Mutating a minibinder against a bacterial dihydroneopterin aldolase/epimerase domain-containing protein

Target sequence: MRILIEDLTFETILGILPHERTTPQRIRIDCAINYVYSDEQFINYADVASEIVRIMNDARFELIETALNVLASALKERFPLIDGLDLSIRKPDILPYCTVGVQQNFSF

Starting binder sequence: GNSSSEEEIEMLRYALQQLQYMIQIYRALMSAGNLSSSERRRHERKLRRYERDLEELLREYRRMQREEARRRRGRSSSQ

Backbone model:
């Protein structure tokens, strides 16, 4: 079974640049979850989205790569049914005419 | 660990390089001349912000390089 959370967009502290340490910026997260469906348990995509936002806001990450690794570990821990994650974090506002970001696959 | 200051210097070097590329892109865009007044003001604001960041990171990078050089001399003199 595969859950899609697309275009999760919010403002947060992310990056190493001096202004990034103090000024929230808009980010966009895409998350695709492979998981084992069962009659007894399911994954609530709203809970996943909320956990992502909470972690990003609490940790105030410097590197996107660090954020991706921490998110993957935290999501697997809270949602043990997850078999795999595709995660991406984009900064849509740092360059004109394009959106840049980092994407990572995780297998459990 | 013993490599964390070297990793911080490399991270700053990478950030400086990326920041210089972004500044060059915005300067080229401003020189091309096809911007509306609001687009131009928005890009000028971002360019000025990135130029300020560059100044601050260069000061930090130079400070960390001097600190690392001092640590190296300190280790050599203790031999």
């Amino acid at each position: 079974m595969r859950i899609l959370i697309e275009d999760l967009t919010f403002e947060t502290i992310l990056g190493i640049l001096p202004h990034e340490r103090t000024t929230p910026q808009r980010i966009r997260i895409d998350c695709a979850i492979n998981y084992v469906y069962s009659d007894e348990q399911f994954i609530n995509y709203a809970d996943v989205a909320s956990e992502i936002v909470r972690i990003m806001n609490d940790a105030r990450f410097e590197l996107i790569e660090t954020a991706l690794n921490v998110l993957a570990s935290a999501l697997k821990e809270r949602f043990p049914l997850i078999d795999g994650l595709d995660l991406s974090i984009r900064k849509p506002d740092i360059l004109p005419y394009c959106t840049v970001g980092v994407q990572q696959n995780f297998s459990f | 660990g013993n490599s964390s200051s070297e990793e911080e210097i490399e991270m700053l070097r990478y950030a400086l390089q990326q920041l210089q590329y972004m500044i060059q892109i915005y300067r080229a865009l401003m020189s091309a001349g096809n911007l509306s007044s609001s687009e131009r003001r928005r890009h000028e604001r971002k360019l000025r912000r990135y130029e300020r960041d560059l100044e601050e990171l260069l000061r930090e990078y130079r400070r960390m390089q001097r600190e690392e050089a001092r640590r190296r001399r300190g280790r050599s003199s203790s031999q």

All structures and binding effects described here are predicted by computation, and none is measured in a laboratory.

Trial 1 makes Tyr26Arg + Leu29Arg + Leu57Ile. If these mutations go ahead, the running best, for now the starting design, is predicted to remain the better binder. On the binder's first helix, Arg26 keeps contact with target Pro96 and adds hydrogen bonds to the backbone of Asp93 and Ile94. However, Arg29 loses Pro96, and binder Met22 loses target Leu95. On the second helix, Ile57 meets target Pro18 as leucine did. The lost nonpolar contacts may outweigh the new bonds.

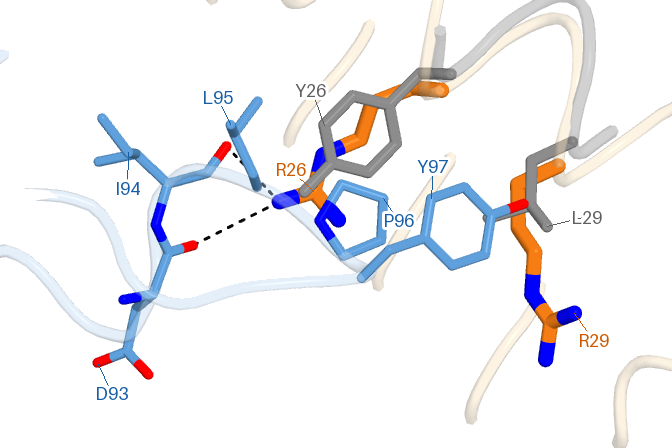
Tyr26Arg and Leu29Arg beside target residues Asp93 to Tyr97, with old side chains gray, new ones orange and the target's residues blue. In every panel, a dashed line is a polar contact in that particular model; the text goes by what most predictions agree on, which may be fewer bonds.

Trial 2 makes Lys46Leu + Tyr50Phe. The binder with this pair should bind far less avidly than the running best, and it cannot be placed reliably on the target. In the running best, these second-helix residues hydrogen bond to the target backbone, Lys46 at Asp93 and Tyr50 at Ile94. Neither new side chain can do so, though the trial cannot say which loss matters.

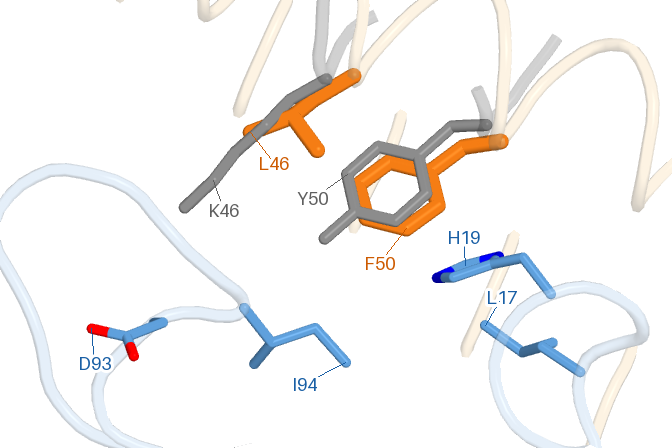
Tyr50Phe and Lys46Leu with target Leu17, His19, Asp93 and Ile94.

Trial 3 makes Lys46Tyr + Asp53Phe. Carrying these, the binder is predicted to interact far more weakly than the running best, again with no dependable bound structure. Binder Asp53 normally sits against target Pro18 and hydrogen bonds to both the backbone and side chain of His19. Phenylalanine is bulkier and cannot make those bonds, and the lysine that reached target Asp93 is gone too.

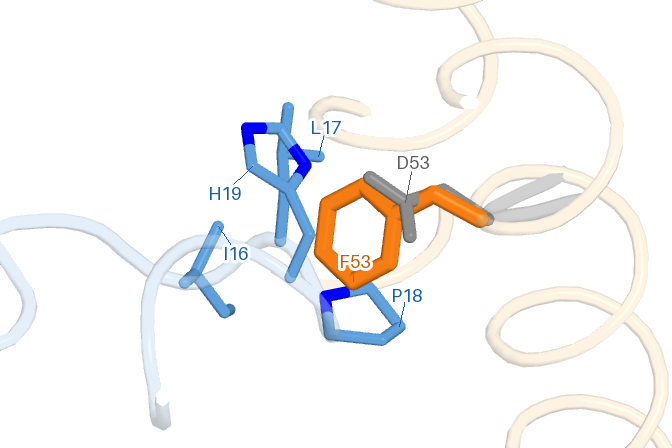
Asp53Phe, laid onto the earlier design's pose, with target Ile16, Leu17, Pro18 and His19.

Trial 4 makes Ile25Glu + Arg49Ile. Put simply, the pair is expected to make the binder stick more tightly, and this becomes the running best. Glu25 lies against target Leu95, whereas isoleucine touched Pro96, and binder Tyr21 also gains Leu95. Ile49 keeps the arginine's contact with target His19 using a compact, uncharged side chain. Better coverage of Leu95 may help, but neither mutation can be credited alone.

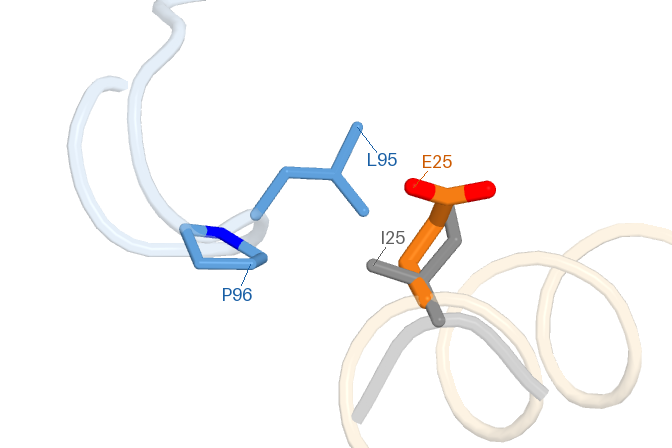
Ile25Glu with target Leu95 and Pro96.

Trial 5 makes Glu56Gly + Leu57Phe. If this pair goes ahead, the running best is predicted to remain by far the better binder. Both original residues rest against target Pro18. Phe57 keeps that contact and reaches target Leu17, but Gly56 no longer holds the target. Glycine also tends to destabilize helices, which may add to the cost.

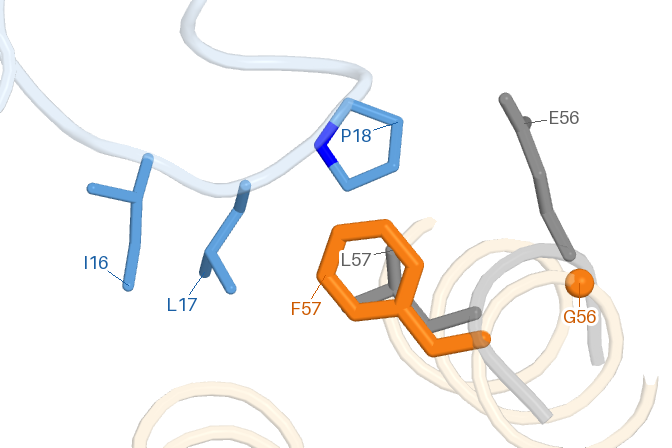
Leu57Phe and Glu56Gly with target Ile16, Leu17 and Pro18.

Trial 6 makes Leu19Val + Met22Tyr + Tyr50Phe. The binder with these should bind more avidly than the running best, and it takes over that role. Val19 stays on target Leu17, while Tyr22 adds Leu17 to the methionine's contacts with Ile94 and Leu95. Phe50 gives up its hydrogen bond but lies against target Leu17, His19 and Ile94. The two rings plausibly bury this nonpolar patch more fully.

Elsewhere, binder Tyr26 now hydrogen bonds to the target's Ile94 backbone, Glu25 bonds to target Tyr97, and Tyr14 gains target Leu63, while binder Tyr21 and Tyr26 lose their hold on Leu95. Since Phe50 is accepted here, suspicion for trial 2 shifts toward Lys46Leu, although the surrounding residues differ.

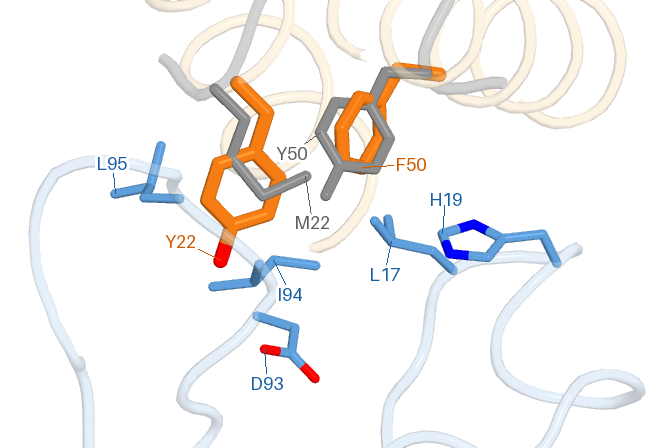
Met22Tyr and Tyr50Phe with target Leu17, His19, Asp93, Ile94 and Leu95.

Trial 7 makes Tyr14Arg + Ser38Arg. Carrying these, the binder forms a predicted interaction that roughly matches that of the running best, which stays. Tyr14, on the first helix, rests against target Ile16 and Leu63, whereas arginine only grazes them, so close packing here seems dispensable. Binder position 38 has no lasting target contact with either side chain.

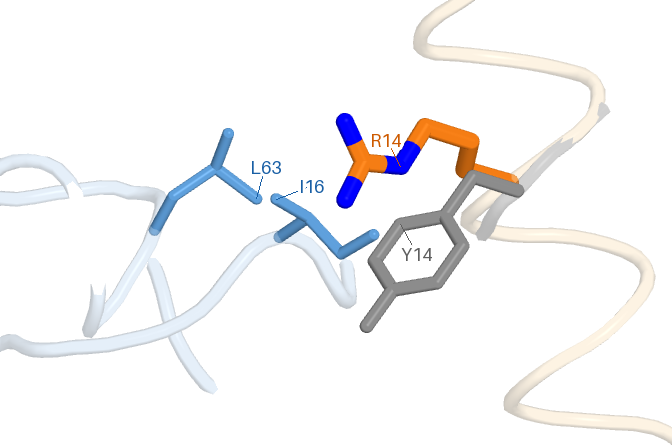
Tyr14Arg with target Ile16 and Leu63.

Trial 8 makes Gly1Ser + Met11Lys + Tyr14Arg. The binder is expected to stick about as before, so these are not kept. Lys11 trades the methionine's contact with target Leu63 for Ile16 and Glu62, forming a salt bridge with the latter. Arg14 keeps target Ile16 and Leu63 and pairs with Glu65, while Ser1 stays clear. Exposed salt bridges often gain little because water already satisfies the charges, which may apply here.

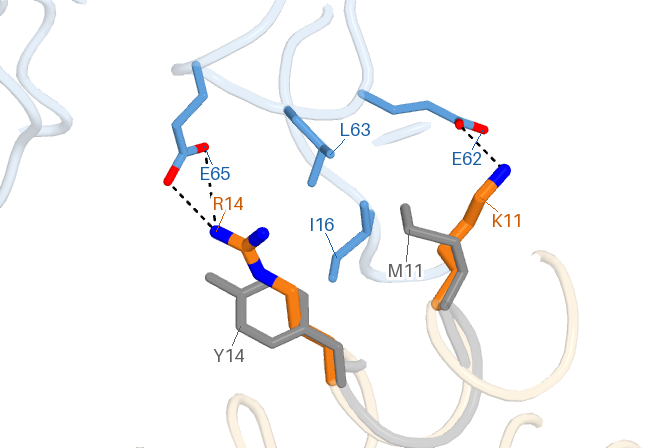
Tyr14Arg and Met11Lys with target Ile16, Glu62, Leu63 and Glu65.

Trial 9 makes Glu8His + Met11Lys. If these go ahead, the running best is predicted to be roughly matched, and it stays in place. Binder position 8 remains off the interface. Lys11 again swaps target Leu63 for Ile16 and a salt bridge with Glu62, apparently an even exchange.

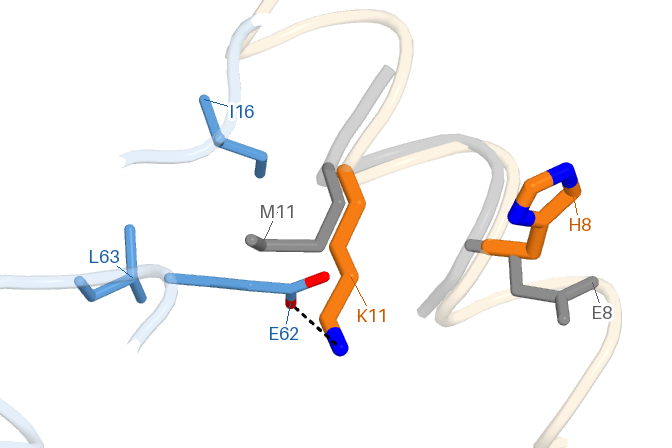
Met11Lys and Glu8His with target Ile16, Glu62 and Leu63.

Trial 10 makes Glu25Lys + Tyr26Val + Ile49Phe. The binder with these should bind far less avidly than the running best. Lys25 still touches target Tyr97 but loses the hydrogen bond to it and the contact with Leu95. Val26 keeps target Pro96 but cannot bond to the Ile94 backbone. Phe49 leaves target His19, and binder Leu29 leaves Pro96. With both helices losing contacts, the cost may well be shared.

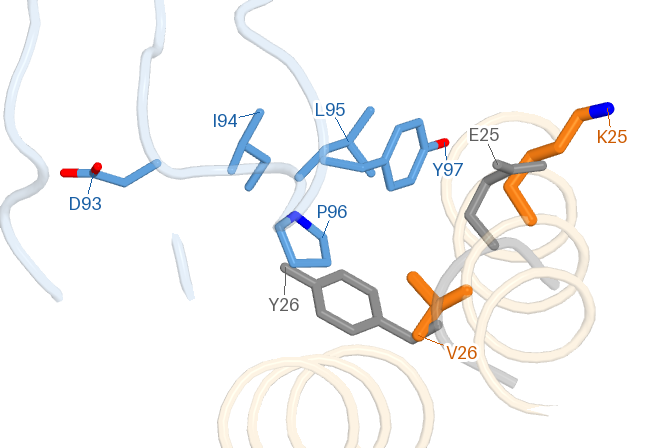
Tyr26Val and Glu25Lys with target residues Asp93 to Tyr97.

Trial 11 makes Tyr14Phe + Leu57Asn. Carrying these, the binder is predicted to interact far more weakly than the running best. Phe14 keeps target Ile16 but loses Leu63. Asn57 still meets target Pro18, but sets a polar amide against a nonpolar ring. Because loosened packing at position 14 was tolerated in trial 7, the asparagine is the likelier cause.

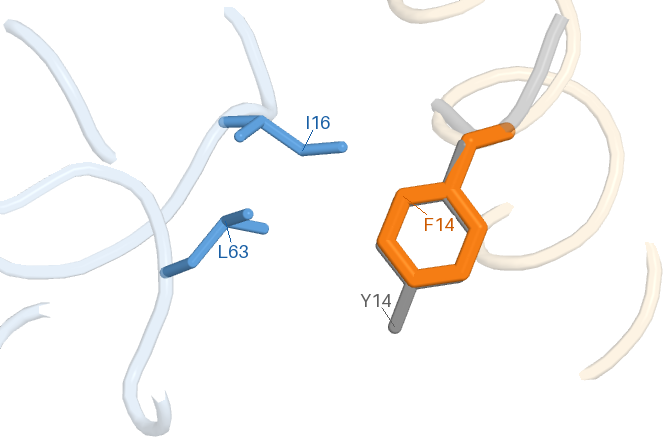
Tyr14Phe with target Ile16 and Leu63.

Trial 12 makes Tyr22Met + Tyr26His + Glu56Leu. In short, these are expected to make the binder stick less tightly. Met22 retains target Ile94 and Leu95 but loses Leu17, and the shorter His26 retains Pro96 but loses the Ile94 backbone bond. Leu56 stays on target Pro18, and binder Tyr21 regains Leu95. The result suggests that the reach of the tyrosines is useful.

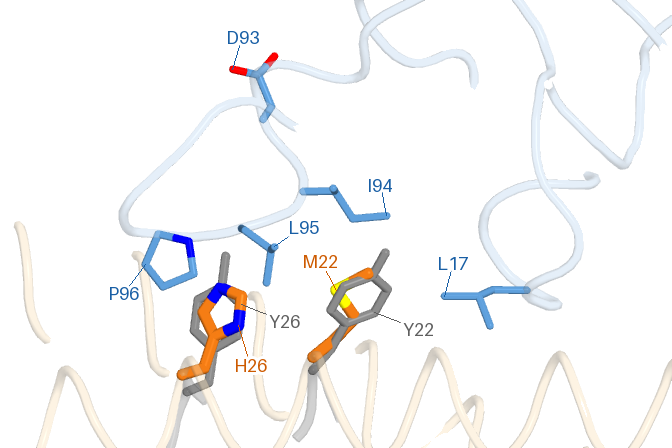
Tyr22Met and Tyr26His with target Leu17 and residues Asp93 to Pro96.

Trial 13 makes Ser4Ala + Glu10Arg + Tyr14Arg. If these go ahead, the predicted binding will about equal that of the running best, which is retained. Binder positions 4 and 10 do not engage the target before or after. Arg14 covers target Ile16 and Leu63 as tyrosine did, and its salt bridge with Glu65 brings no evident gain.

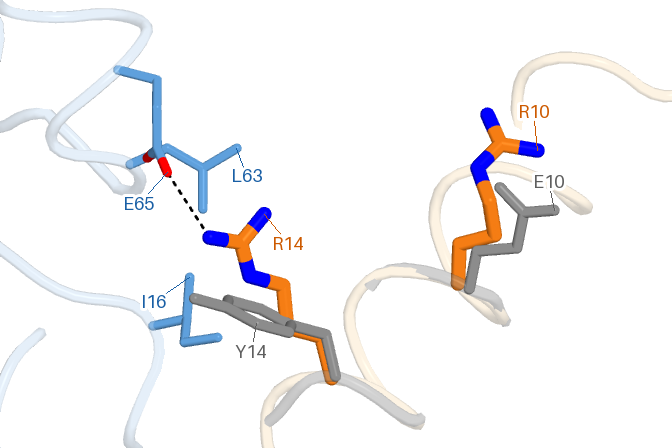
Tyr14Arg and Glu10Arg with target Ile16, Leu63 and Glu65.

Trial 14 makes Met11Lys + Arg71Gly. The binder with this pair should bind about as avidly as the running best, and does not replace it. Lys11 once more leaves target Leu63 for Ile16 and Glu62. Position 71, late in the binder's second helix, has no stable target contact, which may be why glycine is tolerated there.

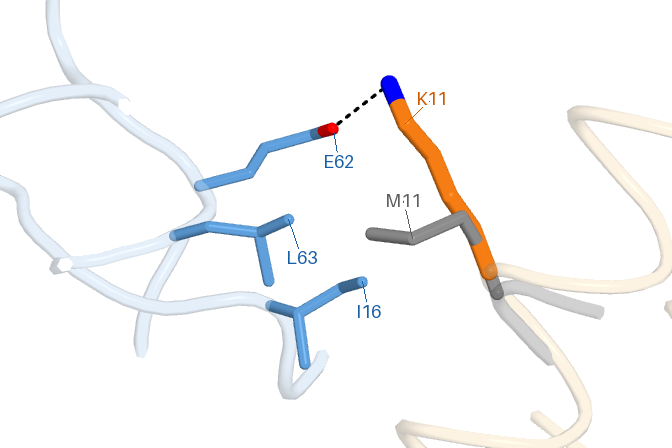
Met11Lys with target Ile16, Glu62 and Leu63.

Trial 15 makes Met11Lys + Gln18Glu. Carrying these, the binder has a modelled interaction about as strong as that of the running best, which stands. Lys11 repeats its salt bridge with target Glu62. Binder Gln18 only brushes target Ile16, Leu17 and Glu20, and glutamate here puts a like charge near Glu20. Any repulsion seems small or offset.

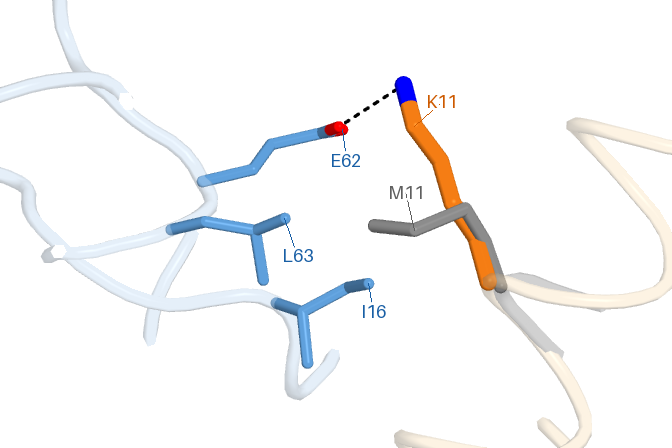
Met11Lys with target Ile16, Glu62 and Leu63.

Trial 16 makes Tyr14Ile + Val19Ile. This pair is expected to make the binder stick less tightly. Ile14 keeps target Ile16 but loses Leu63. Ile19 stays on target Leu17, yet binder Phe50 loses Leu17 while binder Tyr26 gains Leu95. The extra bulk at position 19 may disturb the fit around Leu17, though the pair does not isolate this.

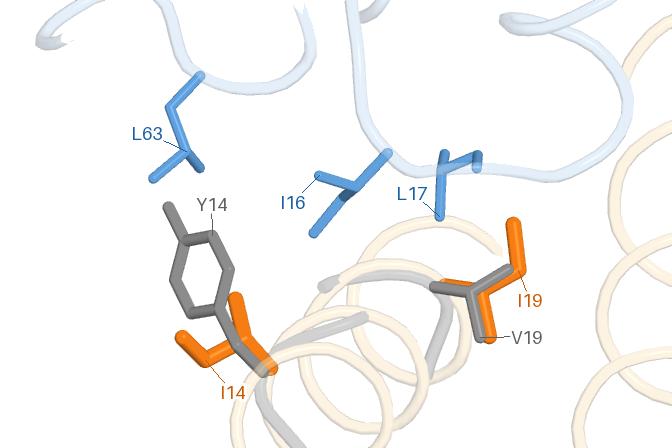
Tyr14Ile and Val19Ile with target Ile16, Leu17 and Leu63.

Trial 17 makes Tyr26Ala + Phe50Leu + Asp53Gly. If these go ahead, the running best is predicted to remain much the better binder, and the variant finds no reliable placement. The mutations remove the side chains that hydrogen bond to target Ile94 and His19, along with the ring spanning Leu17, His19 and Ile94. Too little may remain to anchor the helices.

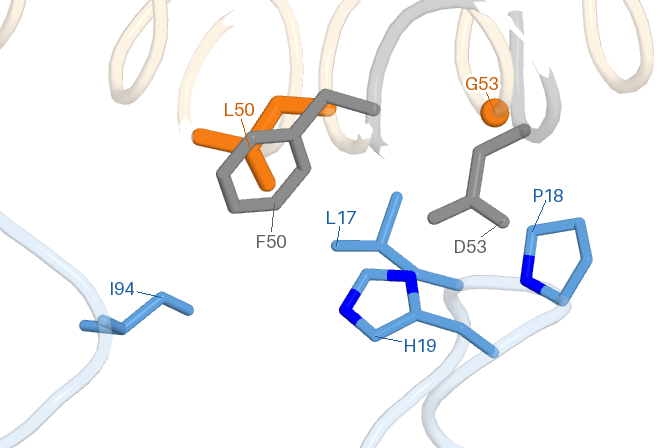
Phe50Leu and Asp53Gly with target Leu17, Pro18, His19 and Ile94.

Trial 18 makes Gly1Ser + Tyr14Arg. The binder with these should bind about as avidly as the running best, which is kept. Ser1 is off the interface, so this nearly isolates Arg14. Its contacts with target Ile16 and Leu63, plus a salt bridge to Glu65, appear to be worth about as much as the tyrosine's packing.

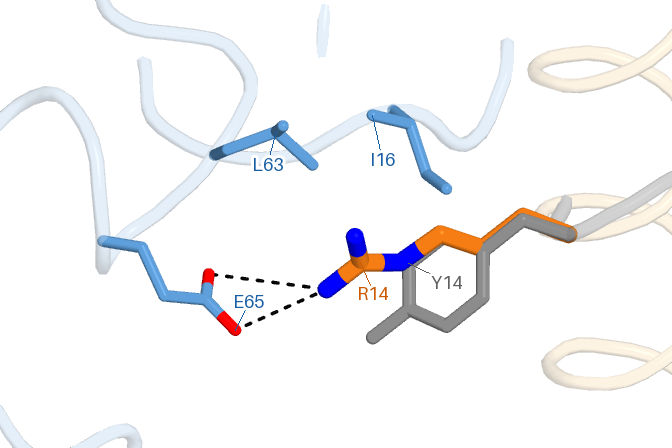
Tyr14Arg with target Ile16, Leu63 and Glu65.

Trial 19 makes Gln18Glu + Tyr21Phe. Carrying these, the binder is predicted to roughly match the running best, and the pair is not adopted. Glu18 settles against target Leu17 but sits near the like-charged Glu20. Phe21 only skims target Leu95 and Tyr97, as tyrosine did. Binder Tyr14 loses target Leu63 at no apparent cost, suggesting that this contact is secondary.

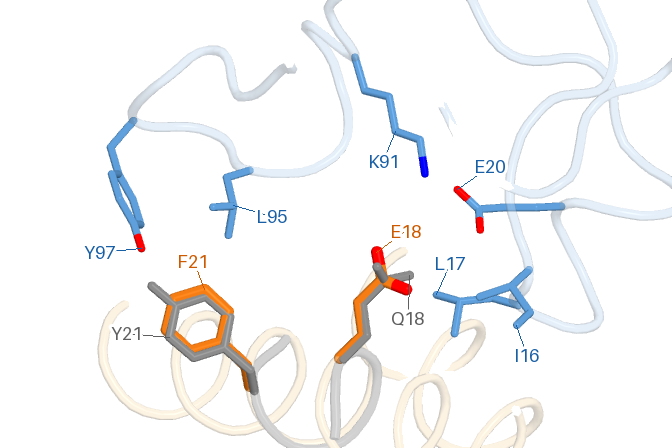
Gln18Glu and Tyr21Phe with target Ile16, Leu17, Glu20, Lys91, Leu95 and Tyr97.

The best design overall comes from trial 6 and carries Leu19Val + Met22Tyr + Ile25Glu + Arg49Ile + Tyr50Phe. It is predicted to bind far better than the starting design, with a confidently modelled interface.

Final binder sequence: GNSSSEEEIEMLRYALQQVQYYIQEYRALMSAGNLSSSERRRHERKLRIFERDLEELLREYRRMQREEARRRRGRSSSQ

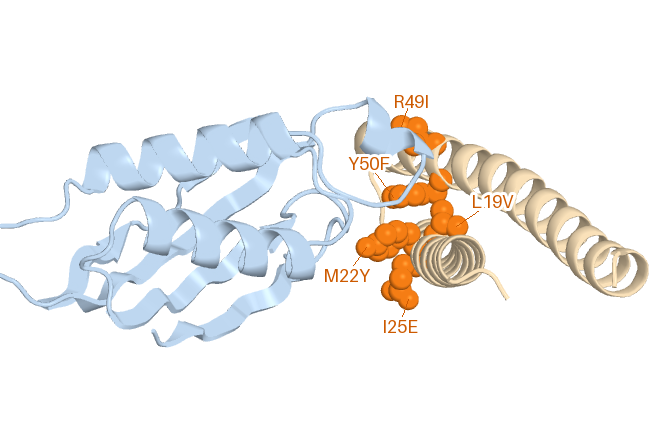
The whole final complex, with the target pale blue, the binder pale orange and the side chains that differ from the start as orange spheres.

The predictions favor a binder that covers two target stretches, Ile16 to His19 and Asp93 to Tyr97, although most of the evidence comes from combined mutations. Aromatic rings at binder positions 22 and 50 span target Leu17 and Ile94, with a small valine at 19 beside Leu17. Binder Ile49 lies against target His19, Leu57 and Glu56 against Pro18, and Leu29 against Pro96 and Tyr97. Around this packing, the favored hydrogen bonds run from binder Asp53 to target His19, Lys46 to the Asp93 backbone, Tyr26 to the Ile94 backbone and Glu25 to Tyr97.

The predictions argue against replacing binder Tyr26, Lys46, Asp53 or Leu57, since every variant that does so fares worse. They also suggest avoiding glycine within the interface and extra bulk at position 19. Binder positions 11 and 14 accept lysine and arginine respectively, but their salt bridges to target Glu62 and Glu65 bring no predicted gain, and neither do the changes tried away from the interface.